Sequence changes in a minibinder against a Lentzea MEDS domain-containing protein

Target, the MEDS domain-containing protein from Lentzea: MSAAFDGVELEMHSHLCVFHRGRAERDDLLIPFLSDGLRRGEACQYFAVAEEEGDAKRRLGDLGSQLREGRYQRGDVLDGDAILAELDEWSQTEGTTCRVAGDMGWVGRSPRRREQLDALFRYEVNAGLWVNRRQVYALCFYDLDVFDGDVIVPMVKTHPQIWMTGVLVDNPYHQQP

Starting minibinder: MDAMIKVIFELITILLRFLRKNDDDDDDSDDDVEEIIYEFVDLIIAFIRYYRRRRRRRRRRRR

Structure prediction before any mutation:
């Protein structure tokens, strides 16, 4: 079982950290990935930043009605356990292969940045475990114009593959017990 | 150009940006910043070692 992404085939349980620059590059990667999944009858969910809610649905055209939109920011600090519990319930209710994508841009604008980064790291570790337990492909988008070394290093630690500078590579630094 | 080389250069670029930004800070939490810098260097070295192993293709023996 595989999923098309940027001209390559992802294996089941792929969990990518996608380092991109700007919205246009993100959308060029994101929209085809979601479209491929929806055309195959897979359940797809995208977590947009608040100011962009609905944009992905519009970009998907007729397929957009099938896209579920999620929201990471529901309070001051990310509640990753709640997000993953809802993702797990959703994926089991759908009963199909699932694709999950999230734009992490809200983190860089958080007023409680340190707590948010700790919560984000914990979320990404637990999301990786969840992806390995379920029929899921997951993409986590990090804008290099927004994030710096204090985010990039922990995010490389938590993802088995990274996309950077137009290429997807296996991550030799991935640290999973 | 080799895909992994492009990634390694980008990581180095990001590290250098991080070093400049934190060099200008009046910050008493230098231990935290130093740990991030150490880990970033370690990460870059890991990618370089991975690239060299794959490029050499020495599974048939020979150094």
């Amino acid at each position: 079982m595989s999923a098309a992404f940027d001209g390559v085939e992802l294996e089941m349980h792929s969990h990518l950290c996608v380092f991109h620059r700007g919205r246009a590059e993100r959308d060029d990667l994101l929209i085809p990935f979601l479209s491929d999944g929806l055309r195959r009858g897979e359940a797809c969910q995208y977590f947009a930043v608040a100011e962009e809610e609905g944009d992905a649905k519009r970009r998907l055209g007729d397929l957009g009605s099938q896209l579920r939109e999620g929201r990471y920011q529901r309070g001051d600090v990310l509640d990753g356990d709640a997000i993953l519990a809802e993702l797990d319930e959703w994926s089991q209710t759908e009963g199909t292969t699932c694709r999950v994508a999230g734009d992490m841009g809200w983190v860089g604008r958080s007023p409680r940045r340190r707590e948010q980064l700790d919560a984000l790291f914990r979320y990404e570790v637990n999301a990786g475990l969840w992806v390995n337990r379920r029929q899921v492909y997951a993409l986590c988008f990090y804008d290099l114009d927004v994030f710096d070394g204090d985010v990039i290093v922990p995010m490389v630690k938590t993802h088995p593959q990274i996309w950077m500078t137009g290429v997807l590579v296996d991550n030799p630094y991935h640290q999973q017990p | 150009m080799d895909a992994m080389i492009k990634v390694i250069f980008e990581l180095i670029t990001i590290l250098l940006r991080f070093l400049r930004k934190n060099d200008d800070d009046d910050d008493d939490s230098d231990d935290d910043v130093e740990e991030i810098i150490y880990e970033f260097v370690d990460l870059i070295i890991a990618f370089i070692r991975y690239y060299r192993r794959r490029r050499r293709r020495r599974r048939r023996r020979r150094r």

All structures and effects on binding described here are computational predictions, not measurements.

(1) The first variant combines V7L and Y50V. In the starting binder, V7 rests against target M164 and V169, and Y50 against target P172. The pair is predicted to diminish binding. L7 keeps M164 but trades V169 for V167, V50 still reaches P172, and binder L43 loses target V153. The longer leucine may shift the packing, or valine may cover the proline less well than a ring does. The starting design remains the parent sequence.

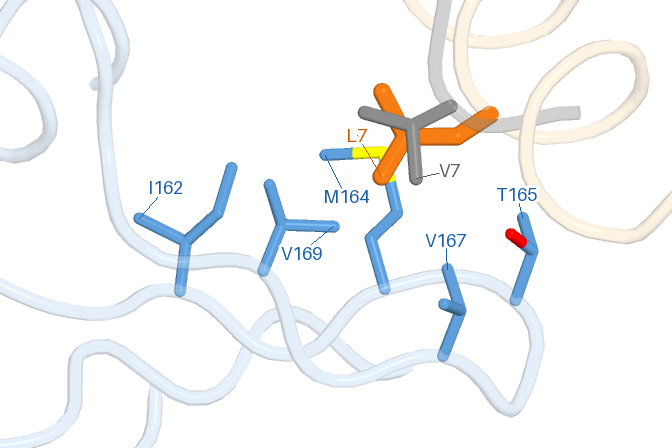
V7L beside target M164, V167 and V169, with the old side chain in gray, the new one in orange and target residues in blue. Each close-up shows one of several predicted models, with close polar atoms joined by dashes; only those that persist from model to model count as bonds in the text.

(2) A3M and L11H alter residues of the binder's first helix that touch target V167 and M164, respectively. Predicted binding falls sharply, and the variant has no reliable placement on the target. Methionine may crowd the space that alanine occupies, or histidine may be too polar beside M164.

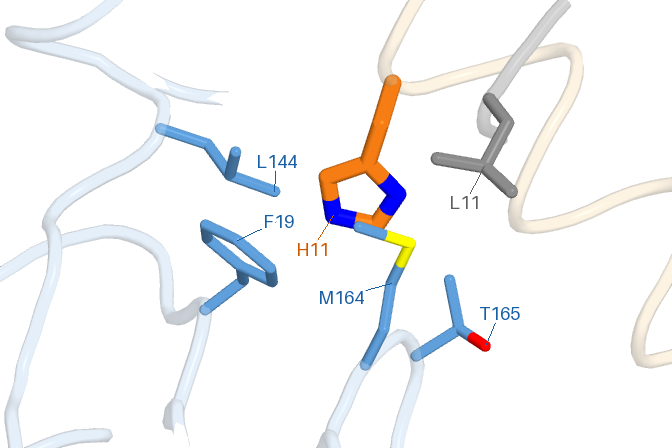
L11H overlaid on the parent pose, near target F19, L144 and M164.

(3) E10D shortens a residue that forms a salt bridge with target R21 and lies against M164 and T165, while Y50F removes the hydroxyl from the ring on target P172. Although conservative, these changes are predicted to diminish binding greatly. The bound arrangement becomes uncertain. Aspartate may fall short of R21, though the lost hydroxyl could also matter.

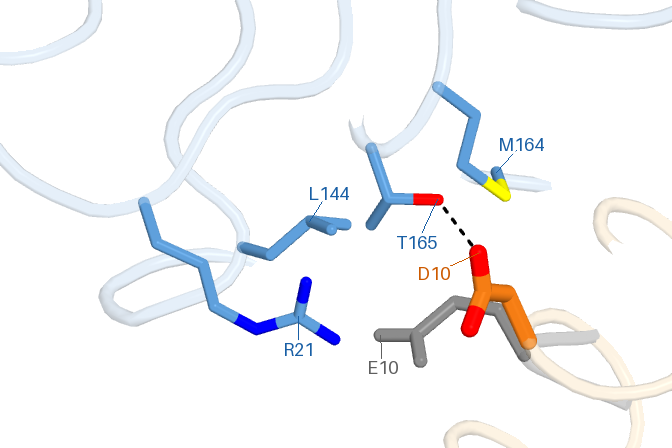
E10D with target R21, M164 and T165.

(4) K6I replaces a lysine that only grazes target T165, and D32Y replaces a second-helix aspartate paired with target R114. This variant is predicted to boost binding and becomes the parent sequence. I6 settles against T165 and V167, and Y32 against R114 and D150. The added packing plausibly outweighs the lost salt bridge, but neither change can be credited alone.

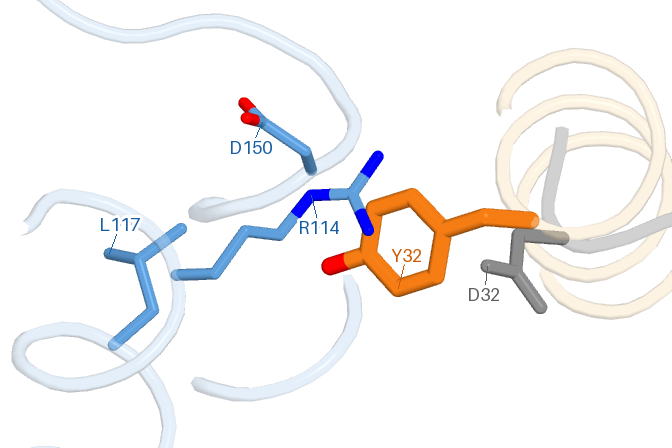
D32Y with target R114, L117 and D150.

(5) E10K reverses the charge facing target R21, and L43I alters a second-helix leucine nestled among target V153, V156 and Y173. The model predicts much weaker binding and finds no dependable pose. Lysine would be repelled by R21, and isoleucine, which branches close to the backbone, may fit the hydrophobic patch poorly.

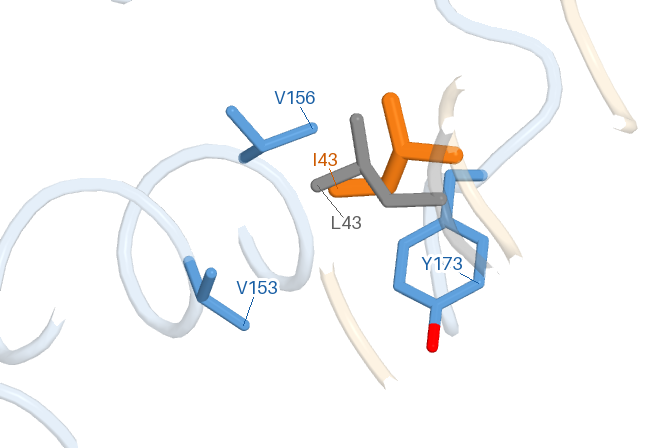
L43I overlaid on the parent pose, near target V153, V156 and Y173.

(6) M4I and L11E change the residues lying on target V169 and M164, respectively. Together they are predicted to diminish binding severely, leaving the binder's position unresolved. A charge against the nonpolar M164 is a likely cause, consistent with the histidine in variant 2, although M4I may contribute.

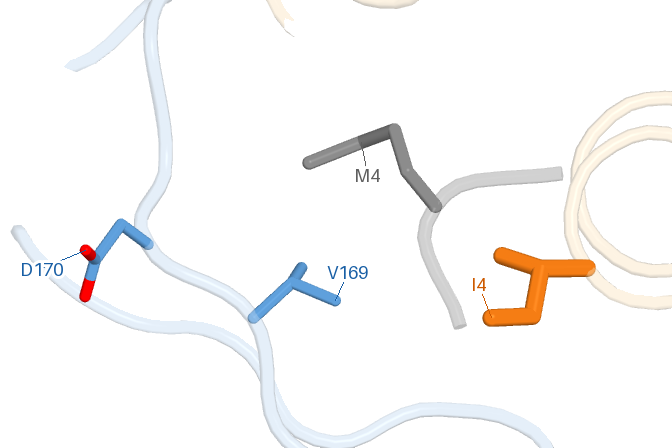
M4I overlaid on the parent pose, beside target V169 and D170.

(7) The changes are R17L and Y50R. Binder R17 hydrogen-bonds to the backbone of target L144 and F147, despite sitting near the like charge of target R21, and Y50 covers target P172. A large loss of binding is predicted, with no well-defined complex. Leucine removes the repulsion but cannot make those side-chain hydrogen bonds, and arginine may be a poor substitute for the ring on P172.

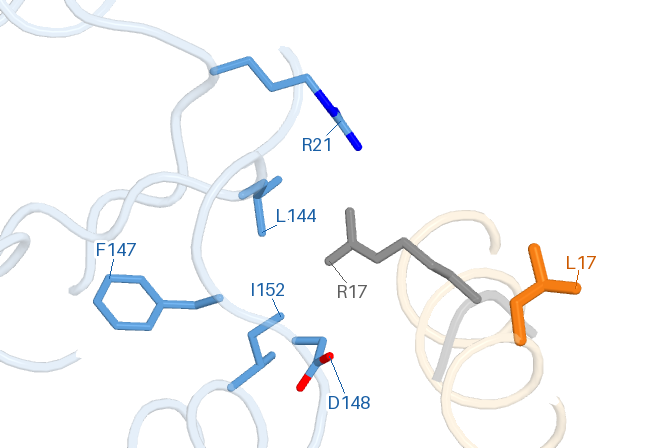
R17L overlaid on the parent pose, with target R21, L144 and F147.

(8) V7K changes the valine on target M164 and V169, and I36A changes the isoleucine over target G149 and D150. The combination is predicted to diminish binding markedly. No convincing pose emerges, perhaps because it puts a charge on a hydrophobic strand surface while removing packing from the second helix.

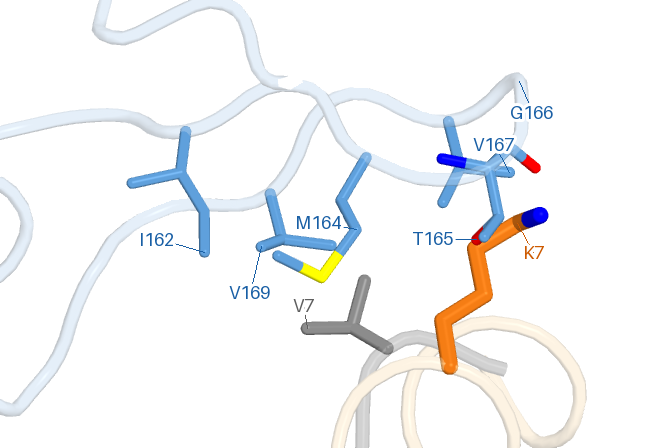
V7K overlaid on the parent pose, near target M164, V167 and V169.

(9) I14F enlarges a residue touching target L144, I152 and M164, and D42S shortens one beside target Y173. Computed binding is much weaker. F14 retains only I152, whereas S42 still meets Y173 and binder E39 gains target V153. The lost contacts suggest that a rigid ring fits badly at position 14, though D42S is not tested separately.

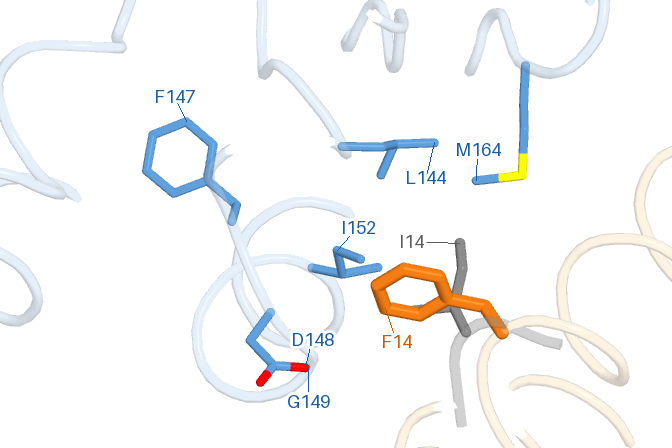
I14F with target L144, I152 and M164.

(10) L11F alters the leucine on target M164, and F18Y adds a hydroxyl to the ring against target D148 and G149. Predicted binding is essentially unchanged, and the parent sequence is kept. F11 reaches V156 as well as M164, and Y18 preserves the old contacts. Binder R17 gains a salt bridge to target D148, but binder I6 and F47 lose target V167 and V156, respectively, so gains and losses may cancel.

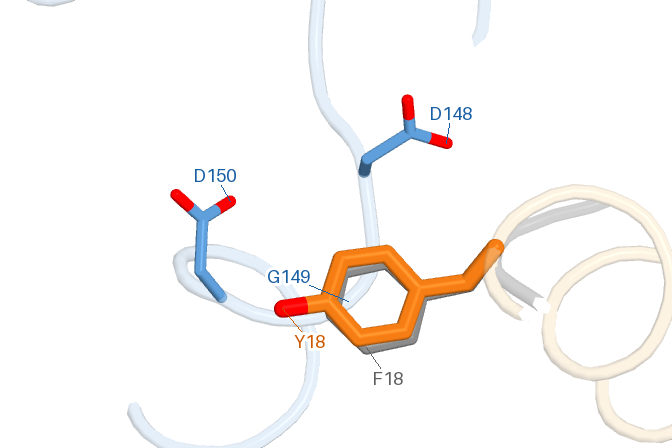
F18Y with target D148, G149 and D150.

(11) F18M and I36V change residues on either helix that meet at target G149, with F18 also touching D148 and I36 also touching D150. The variant is predicted to leave binding about level and is not adopted. M18 keeps only G149, V36 keeps both partners, and binder E39 and F40 gain target V153 and I152, respectively. This area appears to tolerate somewhat smaller hydrophobic side chains.

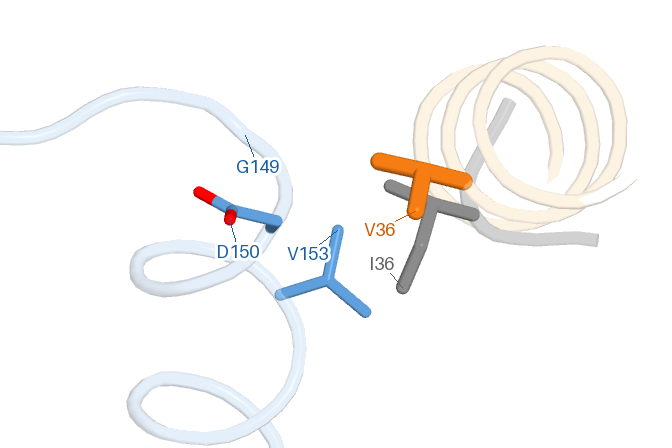
I36V with target G149, D150 and V153.

(12) F40L replaces the ring on target G149 and V153, and L43R replaces the leucine among target V153, V156 and Y173. These changes are predicted to diminish binding greatly, and the complex cannot be modelled with confidence. Arginine would bring a charge into a hydrophobic patch, while leucine may cover G149 less fully.

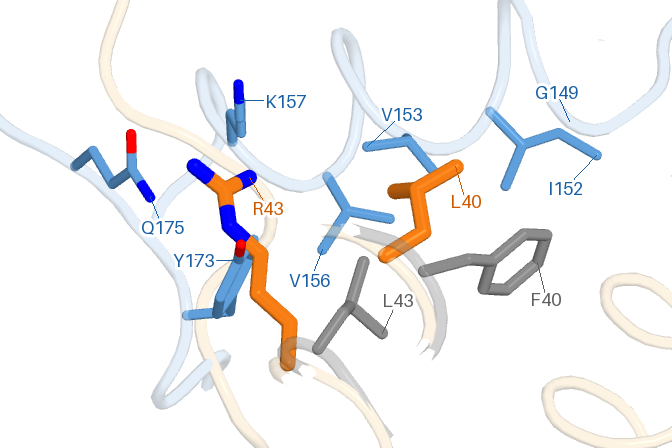
L43R and F40L overlaid on the parent pose, with target G149, V153, V156 and Y173.

(13) F18K changes the residue against target D148 and G149, and L43T again changes the one on target V153, V156 and Y173. The prediction is far poorer binding, with no settled pose. Lysine could in principle pair with D148, but both changes reduce hydrophobic surface, and threonine shares the early branching of isoleucine in variant 5.

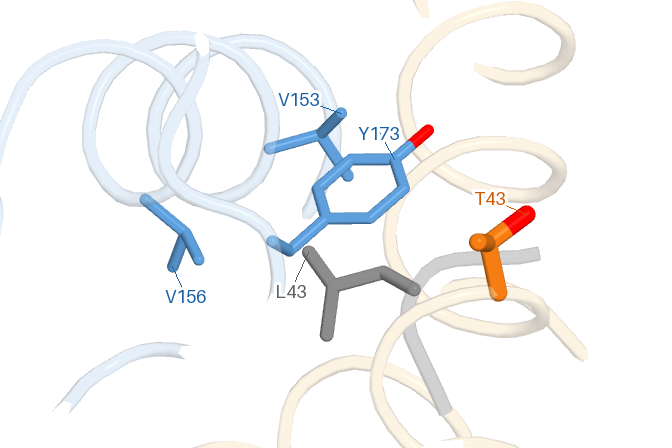
L43T overlaid on the parent pose, near target V153, V156 and Y173.

(14) M4G removes the side chain on target V169, and A46G removes a methyl group that only brushes target P172 and Y173. Predicted binding drops steeply, and the binder's placement is uncertain. Beyond the lost packing, the flexibility of glycine may destabilize both helices.

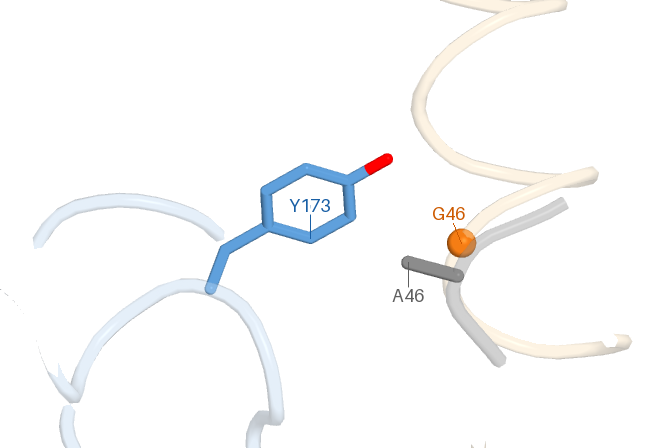
A46G beside target Y173.

(15) L11Y alters the contact with target M164, and Y32E replaces the tyrosine lying on target R114 and D150. The pair is predicted to diminish binding substantially and yields no trustworthy pose. Since phenylalanine is tolerated at position 11 in variant 10, the added hydroxyl is suspect. Glutamate also gives up the ring's packing and may be repelled by D150.

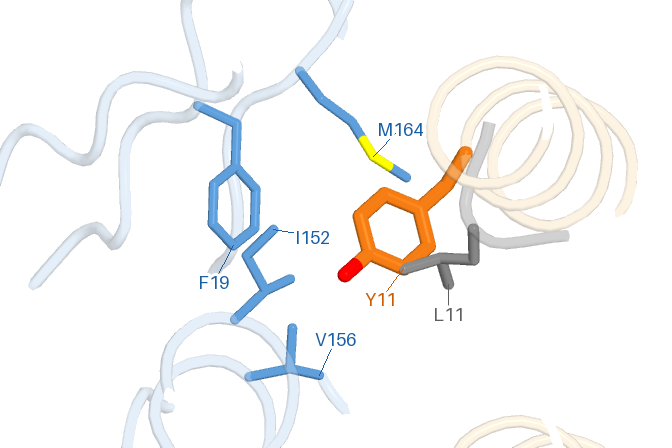
L11Y with target F19, I152, V156 and M164.

(16) I14D replaces the isoleucine on target L144, I152 and M164, and F18Y again alters the ring on target D148 and G149. Modelled binding is far weaker, with no clear bound arrangement. F18Y is tolerated in variant 10, which points toward I14D. The short aspartate probably holds its charge against nonpolar residues while offering little packing.

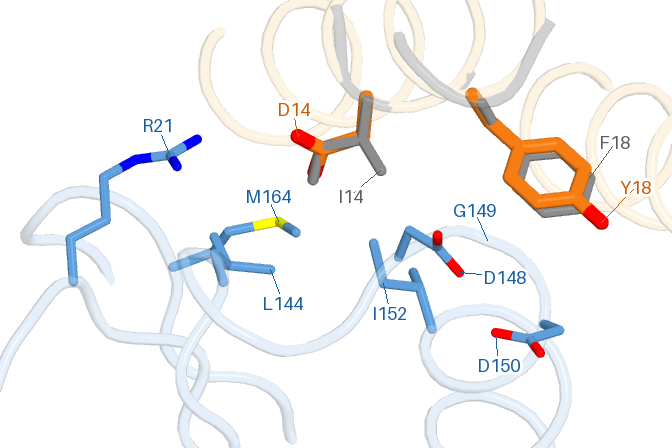
I14D and F18Y with target R21, L144, D148, G149 and I152.

(17) I14E changes the residue on target L144, I152 and M164, and L43M changes the one on target V153, V156 and Y173. This variant is predicted to boost binding and becomes the parent sequence. E14 gives up M164 but keeps L144 and I152 and forms a salt bridge with target R21. M43 retains the leucine's partners, and binder F40 gains target I152. Glutamate's extra methylene, compared with aspartate, probably lets it pack while carrying its charge out to R21, and flexible methionine may adapt well to its patch. Their separate contributions are unknown.

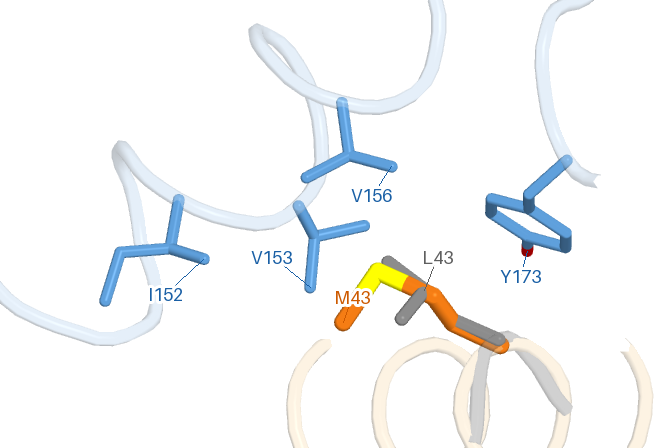
L43M with target I152, V153, V156 and Y173.

Variant 17 is the best design overall. It carries K6I, I14E, D32Y and L43M, has a confidently modelled interface and is predicted to bind better than the starting design.

Final sequence: MDAMIIVIFELITELLRFLRKNDDDDDDSDDYVEEIIYEFVDMIIAFIRYYRRRRRRRRRRRR

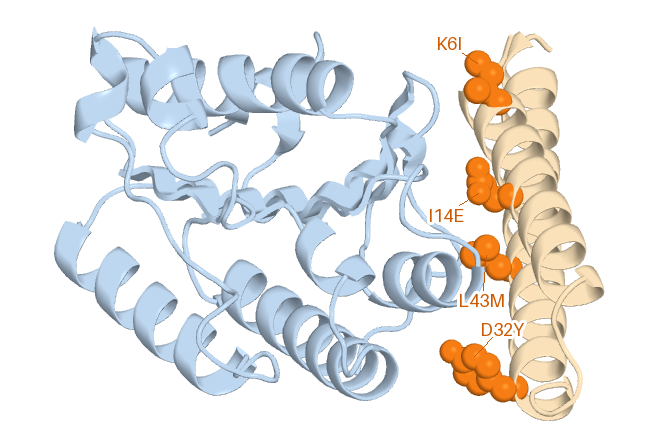
The final complex, with the target in pale blue, the binder in pale orange and the side chains that differ from the start as orange spheres.

For this target, the predictions favor hydrophobic packing bordered by well-placed charges, although the paired changes make each positional preference an inference. The target strand surface at M164, V167 and V169 suits nonpolar side chains at binder positions 3, 4, 6, 7 and 11, with leucine or phenylalanine at 11. Target R21 favors glutamates at binder positions 10 and 14, and binder R17 supplies hydrogen bonds to the neighboring loop backbone.

The target helix from G149 to V156 is covered by binder F18, I36, F40, M43 and F47. Position 18 also accepts tyrosine or methionine, 36 accepts valine, and 43 suits methionine or leucine. Binder Y32 lies on target R114 and D150, and binder Y50 joins F47 on target P172. At the edges, binder K21 and E39 form salt bridges with target D148 and K157, respectively.

The predictions argue against polar or charged groups at binder positions 7, 11 and 43, early branching at 43, aspartate at 10 or 14, lysine at 10 or 18, a bulky ring at 14, and glycine within the helices. Every variant that replaces R17 or Y50 also has weaker predicted binding, so the models favor keeping both.